# Designing a Nanobody Against Phosphoheptose Isomerase

The target is phosphoheptose isomerase, from bacteria.

Target sequence: MTDFNSLIIGELLEAQQTLEKFLSDESTIKSIEAAADLLVDSFKNEGKVMSCGNGGSHCDAMHFAEELTGRYRNDRPSIGAIAISDPSHISCVSNDYGFEYIFSRYLQGVGRKGDVLFALSTSGNSQNIINAIEVAKDKGIKVIALTGKDGGKMAGLADIEIRVPHFGYADRIQEIHIKVIHIIIQLIELKLGY

Starting nanobody, with residues numbered sequentially along the chain: QVQLQESGGGLVQAGGSLRLSCAASGTTVSDNDTGWYRQAPGKEREFVATISTKGNTYYADSVKGRFTISRDNAKNTVYLQMNSLKPEDTAVYYCAVEDDTFGDRPYWGQGTQVTVSS

In silico complex, binder last:
């Protein structure tokens, strides 16, 4: 017999433990501020951020971008951000070139030196994310990566990596990623004087 | 299409050992995070062990020091060596592959039963 009350509590306790592990690493906390600094530098020099991710990480990429162009907590000017999410583009590129190129091909056309790529992959192994990072490097676009586990194939590729050290189901990683997103946006606003 | 075939389960006395195997096709175990989960009766499927694309290994606290995950890239196979088995280890053991080529979701085997008698 499944005790759903105990199941719910257990899932919430696992999430609490994941956050506790994440908090325990001082270098990761410093990387969150460094990510905000990198973004602020870009915005002050008329750059923009482009974000990308798959599945739940796609939702996080969209959430990140909309809170910059739209609003977070307080009123302030719109900040330049684009989630790579255009369904016409994704459909076309998937059909004609392959799903692994959906983010990199967009970045190739729209990305400029001085921009920032904000890339999410819970496994660190998502090929379409890795391809986007490679294009970013070729174009002089700085890369912030939100990852999990041991960073996977993406380890060492980004200018700044924020890694959630969780080795079970990916949803616990994504829960931390959305917290990091909100904190980065808060830091951007403060550092820009809003 | 990804297919995972577990083997090596069975009945064993407490303190004994078993080695599980997971043969994969339609995916390459060295290119993906691969691992083992288990599900005891009336419980949710829980993480046991993983071996990353870089070859690093990670374990649930309940199995650290007793279980060892490894892989043989030539055979495209992942192993779980289980030593010092306890009745609490009784579960169906599932092989898992996180192959991002197919949409960033895990693929599961059919499972193999491990029963540890006291």
């Amino acid at each position: 017999m499944t005790d759903f009350n105990s199941l719910i509590i257990g899932e919430l306790l696992e999430a609490q433990q994941t956050l506790e592990k994440f908090l325990s690493d001082e270098s990761t906390i410093k990387s969150i501020e460094a990510a905000a600094d990198l973004l602020v530098d870009s915005f002050k020099n008329e750059g923009k951020v482009m974000s990308c991710g798959n599945g739940g990480s796609h939702c996080d990429a969209m959430h990140f971008a909309e809170e910059l162009t739209g609003r977070y907590r307080n009123d302030r000017p719109s900040i330049g951000a684009i989630a790579i999410s255009d369904p016409s583009h994704i459909s076309c590129v998937s059909n004609d070139y392959g799903f692994e190129y959906i983010f990199s091909r967009y970045l190739q056309g729209v990305g400029r030196k001085g921009d920032v790529l904000f890339a999410l992959s819970t496994s660190g192994n998502s090929q379409n994310i890795i391809n986007a990072i490679e294009v970013a490097k070729d174009k002089g676009i700085k890369v912030i990566a939100l990852t999990g586990k041991d960073g996977g194939k993406m380890a060492g590729l980004a200018d700044i990596e924020i890694r959630v050290p969780h080795f079970g189901y990916a949803d616990r990683i994504q829960e931390i990623h959305i917290k990091v997103i909100h904190i980065i946006i808060q830091l951007i606003e403060l550092k820009l004087g809003y | 299409q990804v297919q995972l075939q577990e083997s090596g389960g069975g009945l064993v006395q407490a303190g004994g050992s078993l080695r599980l195997s997971c043969a994969a096709s339609g995916t390459t175990v060295s290119d993906n995070d691969t691992g083992w989960y288990r599900q005891a009766p009336g419980k949710e499927r829980e993480f046991v062990a993983t071996i990353s694309t870089k070859g690093n290994t990670y374990y649930a606290d309940s199995v650290k020091g007793r279980f060892t995950i490894s892989r043989d890239n030539a055979k495209n196979t992942v192993y779980l060596q289980m030593n010092s088995l306890k009745p609490e280890d009784t579960a169906v053991y599932y092989c898992a592959v996180e192959d991002d080529t197919f949409g960033d979701r895990p693929y599961w085997g059919q499972g193999t039963q491990v029963t540890v008698s006291s």

Every structure and binding outcome described here was computed, not measured in a laboratory.

## 1. T53P and Y58R

The first variant changed two CDR2 residues, T53 to proline and Y58 to arginine. It came out behind the starting design in the prediction, so the start remained the best design so far.

T53 had only grazed the target's N125, G152 and K153; P53 packed against N125. Y58 had rested on the target's D150 and F167. R58 kept F167 and added a side-chain H-bond to its backbone, but lost D150. Elsewhere, D33 lost its H-bond to the target's N125. Trading an aromatic ring for a flexible, charged chain may have cost packing, though the two edits can't be separated.

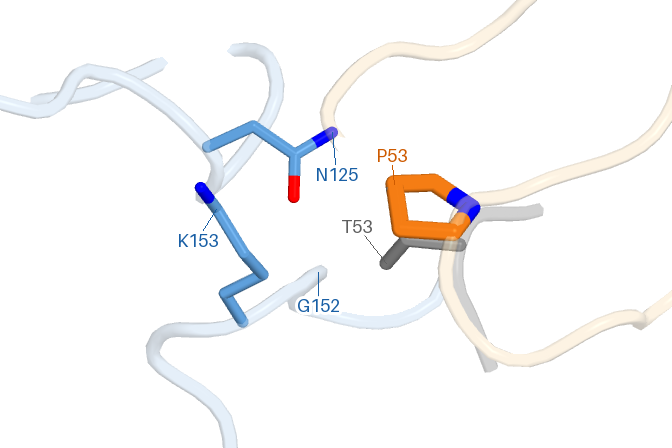
Close-up of T53P, with the old side chain gray, the new one orange and the target's N125, G152 and K153 blue. In every panel, a dashed line is a polar contact in that particular model; the text goes by what most predictions agree on, which may be fewer bonds.

## 2. S52Y, Y58H and D100N

This variant made two edits in CDR2, S52Y and Y58H, and one in CDR3, D100N. The modelled interface deteriorated badly, and the starting design stayed in place.

In that design, S52 H-bonded to the target's D150, Y58 packed on D150 and F167, and D100 sat against N125 and S126, with a side-chain H-bond to the backbone of S126. The model gave no reliable placement for the variant, so there are no new contacts to read. One possible reason is size: tyrosine is far bulkier than the serine it replaced beside D150.

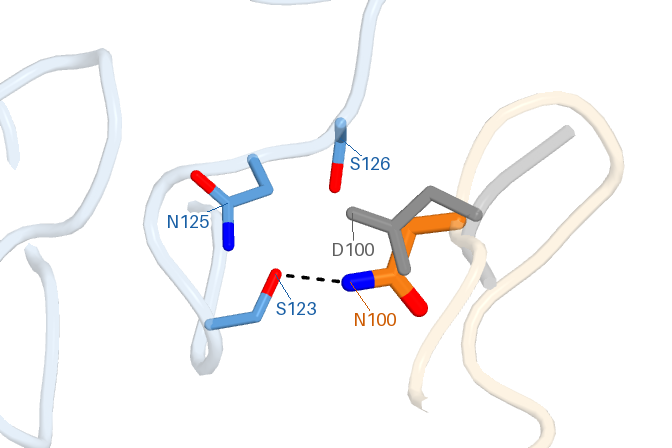
D100N in close-up, near the target's S123, N125 and S126.

## 3. D31W, S52A and Y58Q

Here D31 in CDR1 became tryptophan, while S52 and Y58 in CDR2 became alanine and glutamine. The variant fell far behind in the prediction, leaving the starting design as the best so far.

D31 had used its backbone to H-bond to the target's K153, S52 had H-bonded to D150, and Y58 had covered D150 and F167. Again the model settled on no trustworthy arrangement. Alanine cannot make a side-chain H-bond, so losing the polar partner for D150 may have contributed, but the three edits came together.

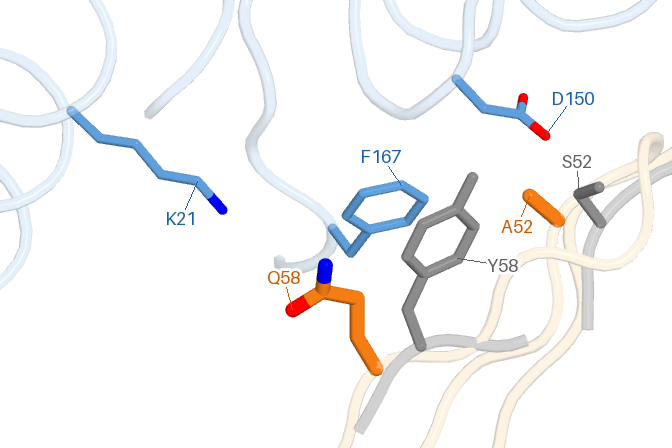
Close-up of Y58Q and S52A, with the target's K21, D150 and F167.

## 4. S52T and P106R

This variant replaced S52 in CDR2 with threonine and P106 in CDR3 with arginine. The modelled interface improved, and both edits were carried forward in the new best design.

T52 kept the H-bond to the target's D150 and also packed against it, plausibly through the extra methyl group that threonine has over serine. P106 had made no steady contact; R106 placed its side chain on Y169 and H-bonded to the backbone of G168. The binder's G42 and R45 also gained backbone H-bonds, to T2 and Y169, while D100 lost its H-bond to the backbone of S126. Which edit mattered more is unresolved.

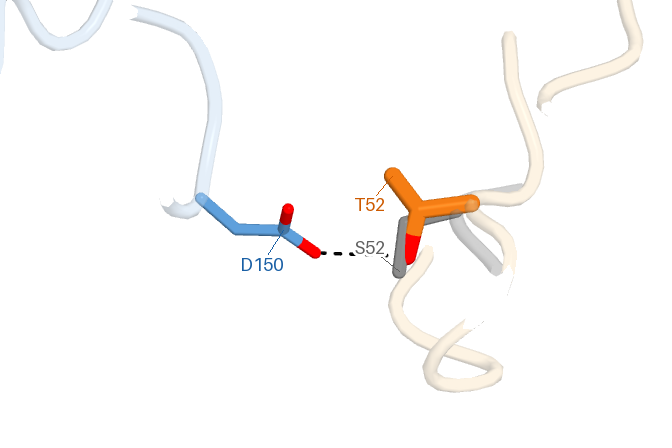
S52T in close-up beside the target's D150.

## 5. Y58P and G103T

Y58 in CDR2 became proline and G103 in CDR3 became threonine. The variant came out behind the best design so far, which was kept.

P58 still packed on the target's F167 but no longer reached D150. G103 had only skimmed F99, and T103 held no steady contact at all. The backbone H-bonds from G42 to T2 and from R45 to Y169 disappeared too. Proline is smaller than tyrosine and has no aromatic ring, which may explain the thinner contact at position 58.

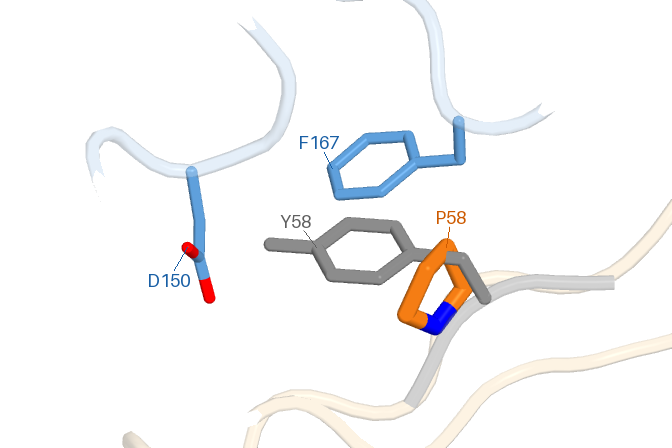
Close-up of Y58P, with the target's D150 and F167.

## 6. T50I, Y58H and D104A

Two CDR2 edits, T50I and Y58H, were joined by D104A in CDR3. The prediction showed no real change, so the best design so far was retained.

I50 packed on the target's F167, just as T50 had. H58 also kept F167 but gave up D150, and A104 lost the H-bond that D104 had made to S126. In partial exchange, T52 reached F167 and T53 H-bonded to N125. Histidine is still an aromatic ring, which may be why F167 stayed covered.

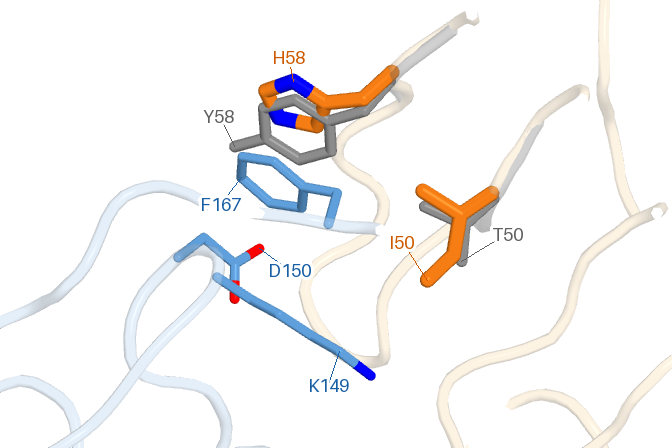
Y58H and T50I in close-up, near the target's K149, D150 and F167.

## 7. D33G, T101E and D104G

This variant changed D33 in CDR1 to glycine and, in CDR3, T101 to glutamate and D104 to glycine. It came out far behind in the prediction and was not carried forward.

D33 had formed a salt bridge with the target's K149 and an H-bond to N125; G33 merely grazed N125. E101 made only slight contact with E100, Q127 and N128, and G104 lost the H-bond to S126. Removing the negative charge opposite K149 is a likely contributor, though the edits were not isolated.

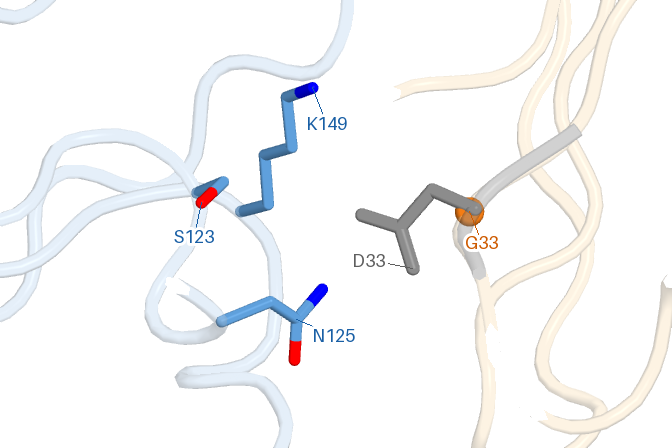
Close-up of D33G, with the target's S123, N125 and K149.

## 8. Y58H, E98D and R106E

The edits were Y58H in CDR2 with E98D and R106E in CDR3. The variant finished level with the best design so far, which therefore stood.

H58 kept F167 and lost D150. D98 preserved the salt bridge with the target's K149, as expected when one acid replaces another. E106 had no steady contact, whereas R106 had held G168 and Y169. T52 gained packing on F167, and D104 on N54. Those gains may have offset the losses, but the contacts don't settle it.

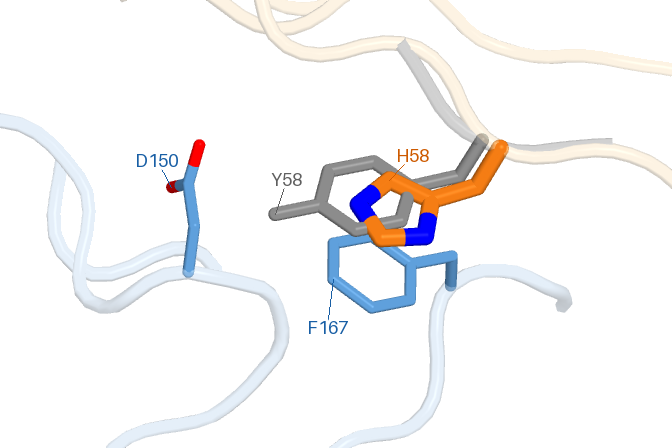
Y58H in close-up beside the target's D150 and F167.

## 9. D100G and R106Y

Both edits were in CDR3: D100 became glycine and R106 became tyrosine. The variant came out ahead in the prediction and became the best design so far, carrying both edits.

D100 had H-bonded to the target's S123 and packed on N125 and S126. G100 instead formed a backbone-to-backbone H-bond with Q127. Y106 only skimmed K149 and A170, giving up the contacts R106 had made with G168 and Y169. Around them, F102 now packed on F99, and D104 H-bonded to S123. Glycine's lack of a side chain may have let the loop backbone approach the target more closely.

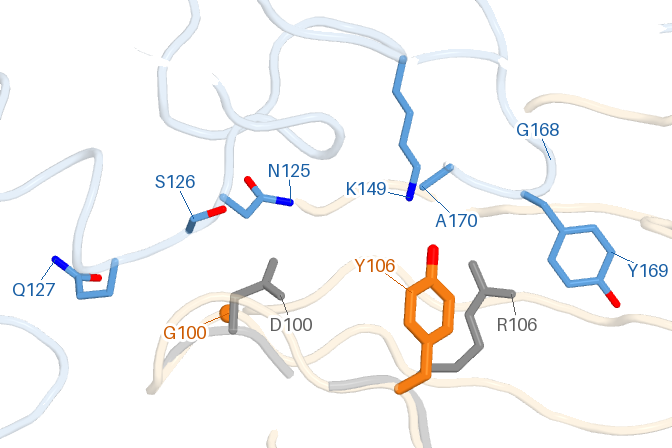
Close-up of D100G and R106Y, with the target's N125, S126, Q127, K149, G168, Y169 and A170.

## 10. N56D and Y58F

In CDR2, N56 became aspartate and Y58 became phenylalanine. The modelled interface deteriorated, and the previous best was kept.

N56 had H-bonded to the target's D150; D56 instead set a second negative charge close to it. F58 still packed on F167 but lost D150. Repulsion between the two acids is a reasonable explanation, although the edit at Y58 may have added to the loss.

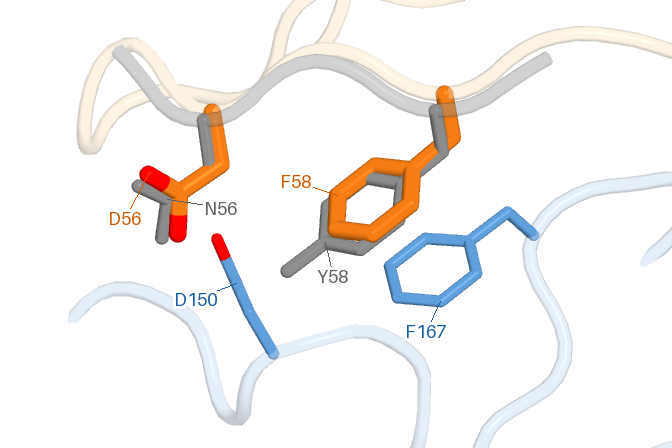
Y58F and N56D in close-up, near the target's D150 and F167.

## 11. T28D, T101S and Y106R

This variant combined T28D in CDR1 with T101S and Y106R in CDR3. It was roughly level with the best design so far, which stayed unchanged.

Neither T28 nor D28 touched the target steadily, and S101 only skimmed Q127. R106 lay close to the target's K149, where two positive charges should repel. Yet D31 gained a salt bridge with K153, which may have compensated for that and for packing lost between F102 and F99.

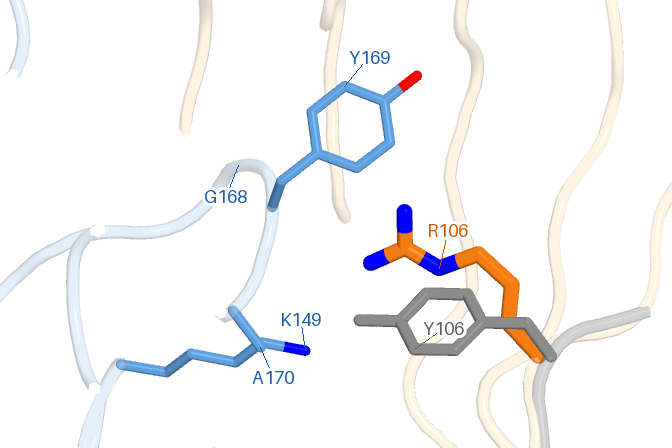
Close-up of Y106R, with the target's K149, G168, Y169 and A170.

## 12. T52N, T53Y and T101L

CDR2 received T52N and T53Y, and CDR3 received T101L. The variant fell far behind in the prediction, so none of these edits was kept.

N52 held the H-bond to the target's D150 but lost the packing. Y53 packed on G152 and K153, and L101 on E100. Despite these additions, D33 lost its salt bridge with K149 and T50 lost F167. The bulk of Y53 may have disturbed its surroundings, but the contacts don't show which edit was responsible.

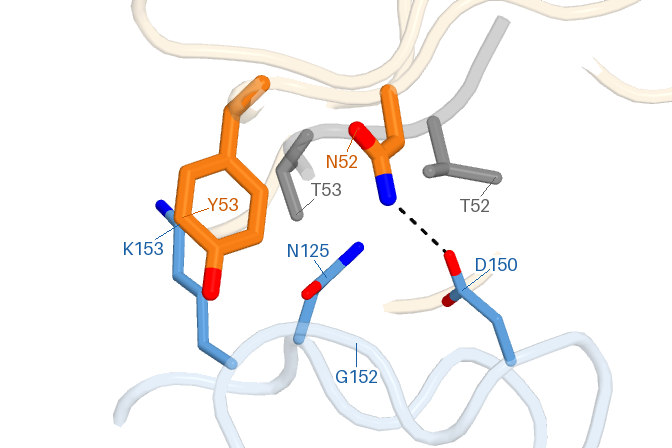
T53Y and T52N in close-up, near the target's N125, D150, G152 and K153.

## 13. T52S and T53I

Two neighbors in CDR2 changed: T52 to serine and T53 to isoleucine. The variant came out behind, and the best design so far remained in place.

S52 kept the H-bond to the target's D150 but not the packing, consistent with losing threonine's methyl group. I53 packed on N125. Meanwhile, the backbone H-bonds from D31 to K153 and from G100 to Q127 were lost.

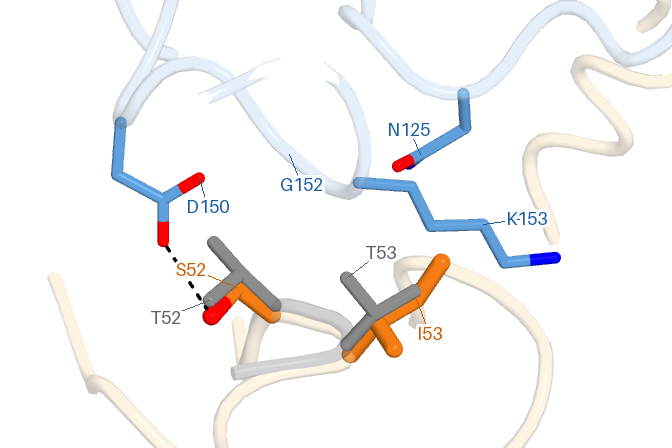
Close-up of T53I and T52S, with the target's N125, D150, G152 and K153.

## 14. D31L and T52D

D31 in CDR1 became leucine and T52 in CDR2 became aspartate. The modelled interface deteriorated sharply, and the variant was set aside.

D31 had made a backbone H-bond to the target's K153, and T52 had both H-bonded to and packed on D150. No dependable arrangement emerged for the variant. An acid at position 52 would probably be repelled by D150, but the missing contacts leave this unconfirmed.

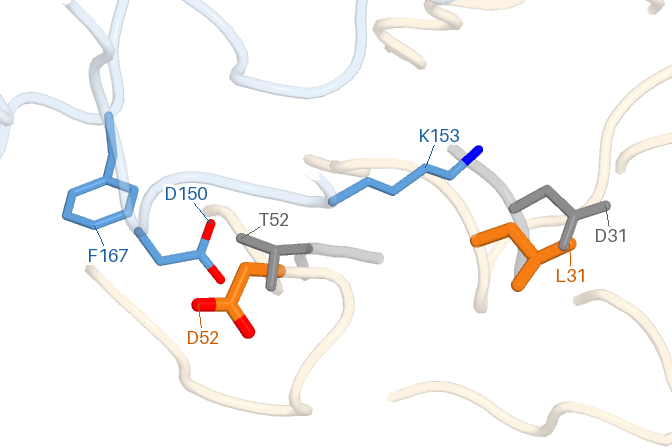
T52D and D31L in close-up, near the target's D150, K153 and F167.

## 15. T52S, N56S and Y58H

All three edits fell in CDR2: T52S, N56S and Y58H. The variant came out behind in the prediction, and the best design so far was unchanged.

S52 and S56 both kept H-bonds to the target's D150, but S52 lost the packing. H58 stayed on F167 without reaching D150. Smaller, less complete cover around D150 may explain the decline, with no single edit isolated.

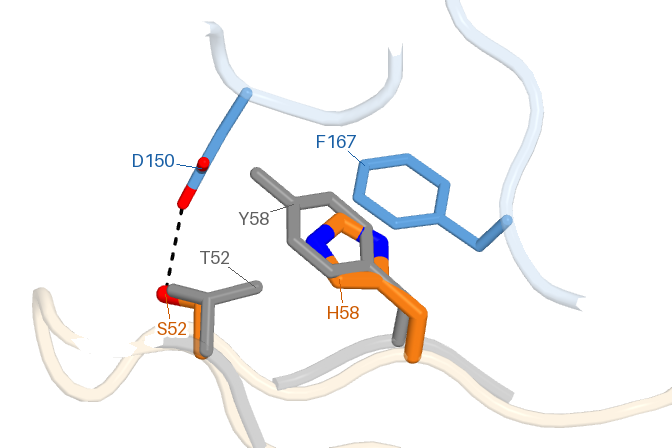
Close-up of Y58H and T52S, with the target's D150 and F167.

## 16. N32W, T53V and F102V

This variant placed tryptophan at N32 in CDR1, and valine at T53 in CDR2 and F102 in CDR3. The modelled interface improved, and all three edits entered the new best design.

N32 had made no steady contact; W32 packed on the target's N125. V53 packed on K153, where T53 had only brushed the surface. V102 kept the packing on F99 with a smaller side chain. The large ring of W32 probably added contact, but the three edits share the credit.

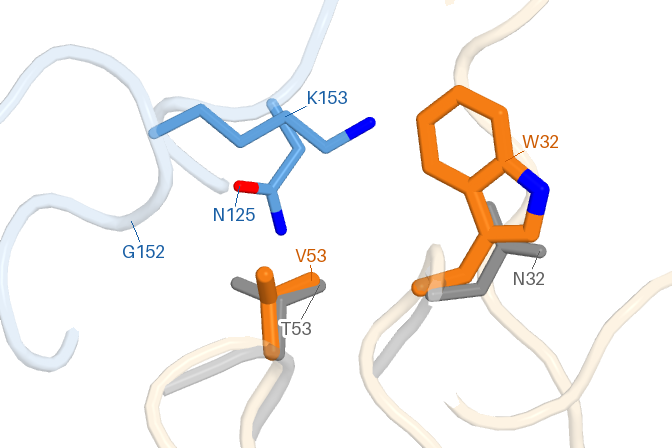
T53V and N32W in close-up, near the target's N125, G152 and K153.

## The final design

The sixteenth variant was the best overall, and was predicted to be far better than the start. It differs by N32W, S52T, T53V, D100G, P106Y and F102V.

Final sequence: QVQLQESGGGLVQAGGSLRLSCAASGTTVSDWDTGWYRQAPGKEREFVATITVKGNTYYADSVKGRFTISRDNAKNTVYLQMNSLKPEDTAVYYCAVEDGTVGDRYYWGQGTQVTVSS

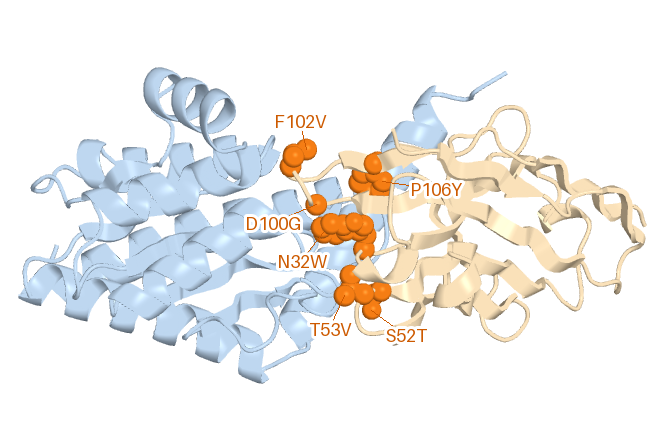
The whole final complex, with the target pale blue, the binder pale orange and the side chains that differ from the start as orange spheres.

## What this target wants from a binder

The predictions favor acids facing the target's K149. D33 and E98 both pair with it, and aspartate also worked at 98. Losing D33 accompanied a large decline, though other edits came with it.

Around the target's D150, they favor small or medium polar side chains: threonine at 52 and asparagine at 56. Serine kept the H-bonds at both positions, but its variants trailed. Acids there are best avoided, as are tyrosine and alanine at 52, with the caveat that each was tested alongside other edits.

F167 calls for an aromatic residue at 58. Histidine held level twice, but no replacement for Y58 improved the prediction. Framework residues F47, Y37 and W108, which cover F167, G168 and Y169, were never varied.

At 53, valine appeared in a winning variant, while proline, isoleucine and tyrosine appeared in losing ones. This hints at a modest hydrophobic side chain. Tryptophan at 32 is promising on the strength of one combined variant.

In CDR3, glycine at 100 is favored for its backbone contact with Q127, and either phenylalanine or valine at 102 can cover F99. Position 106 looks tolerant: its contacts changed often, without a consistent effect on the outcome. At 31, keeping aspartate is the cautious choice, since both variants that replaced it fell far behind.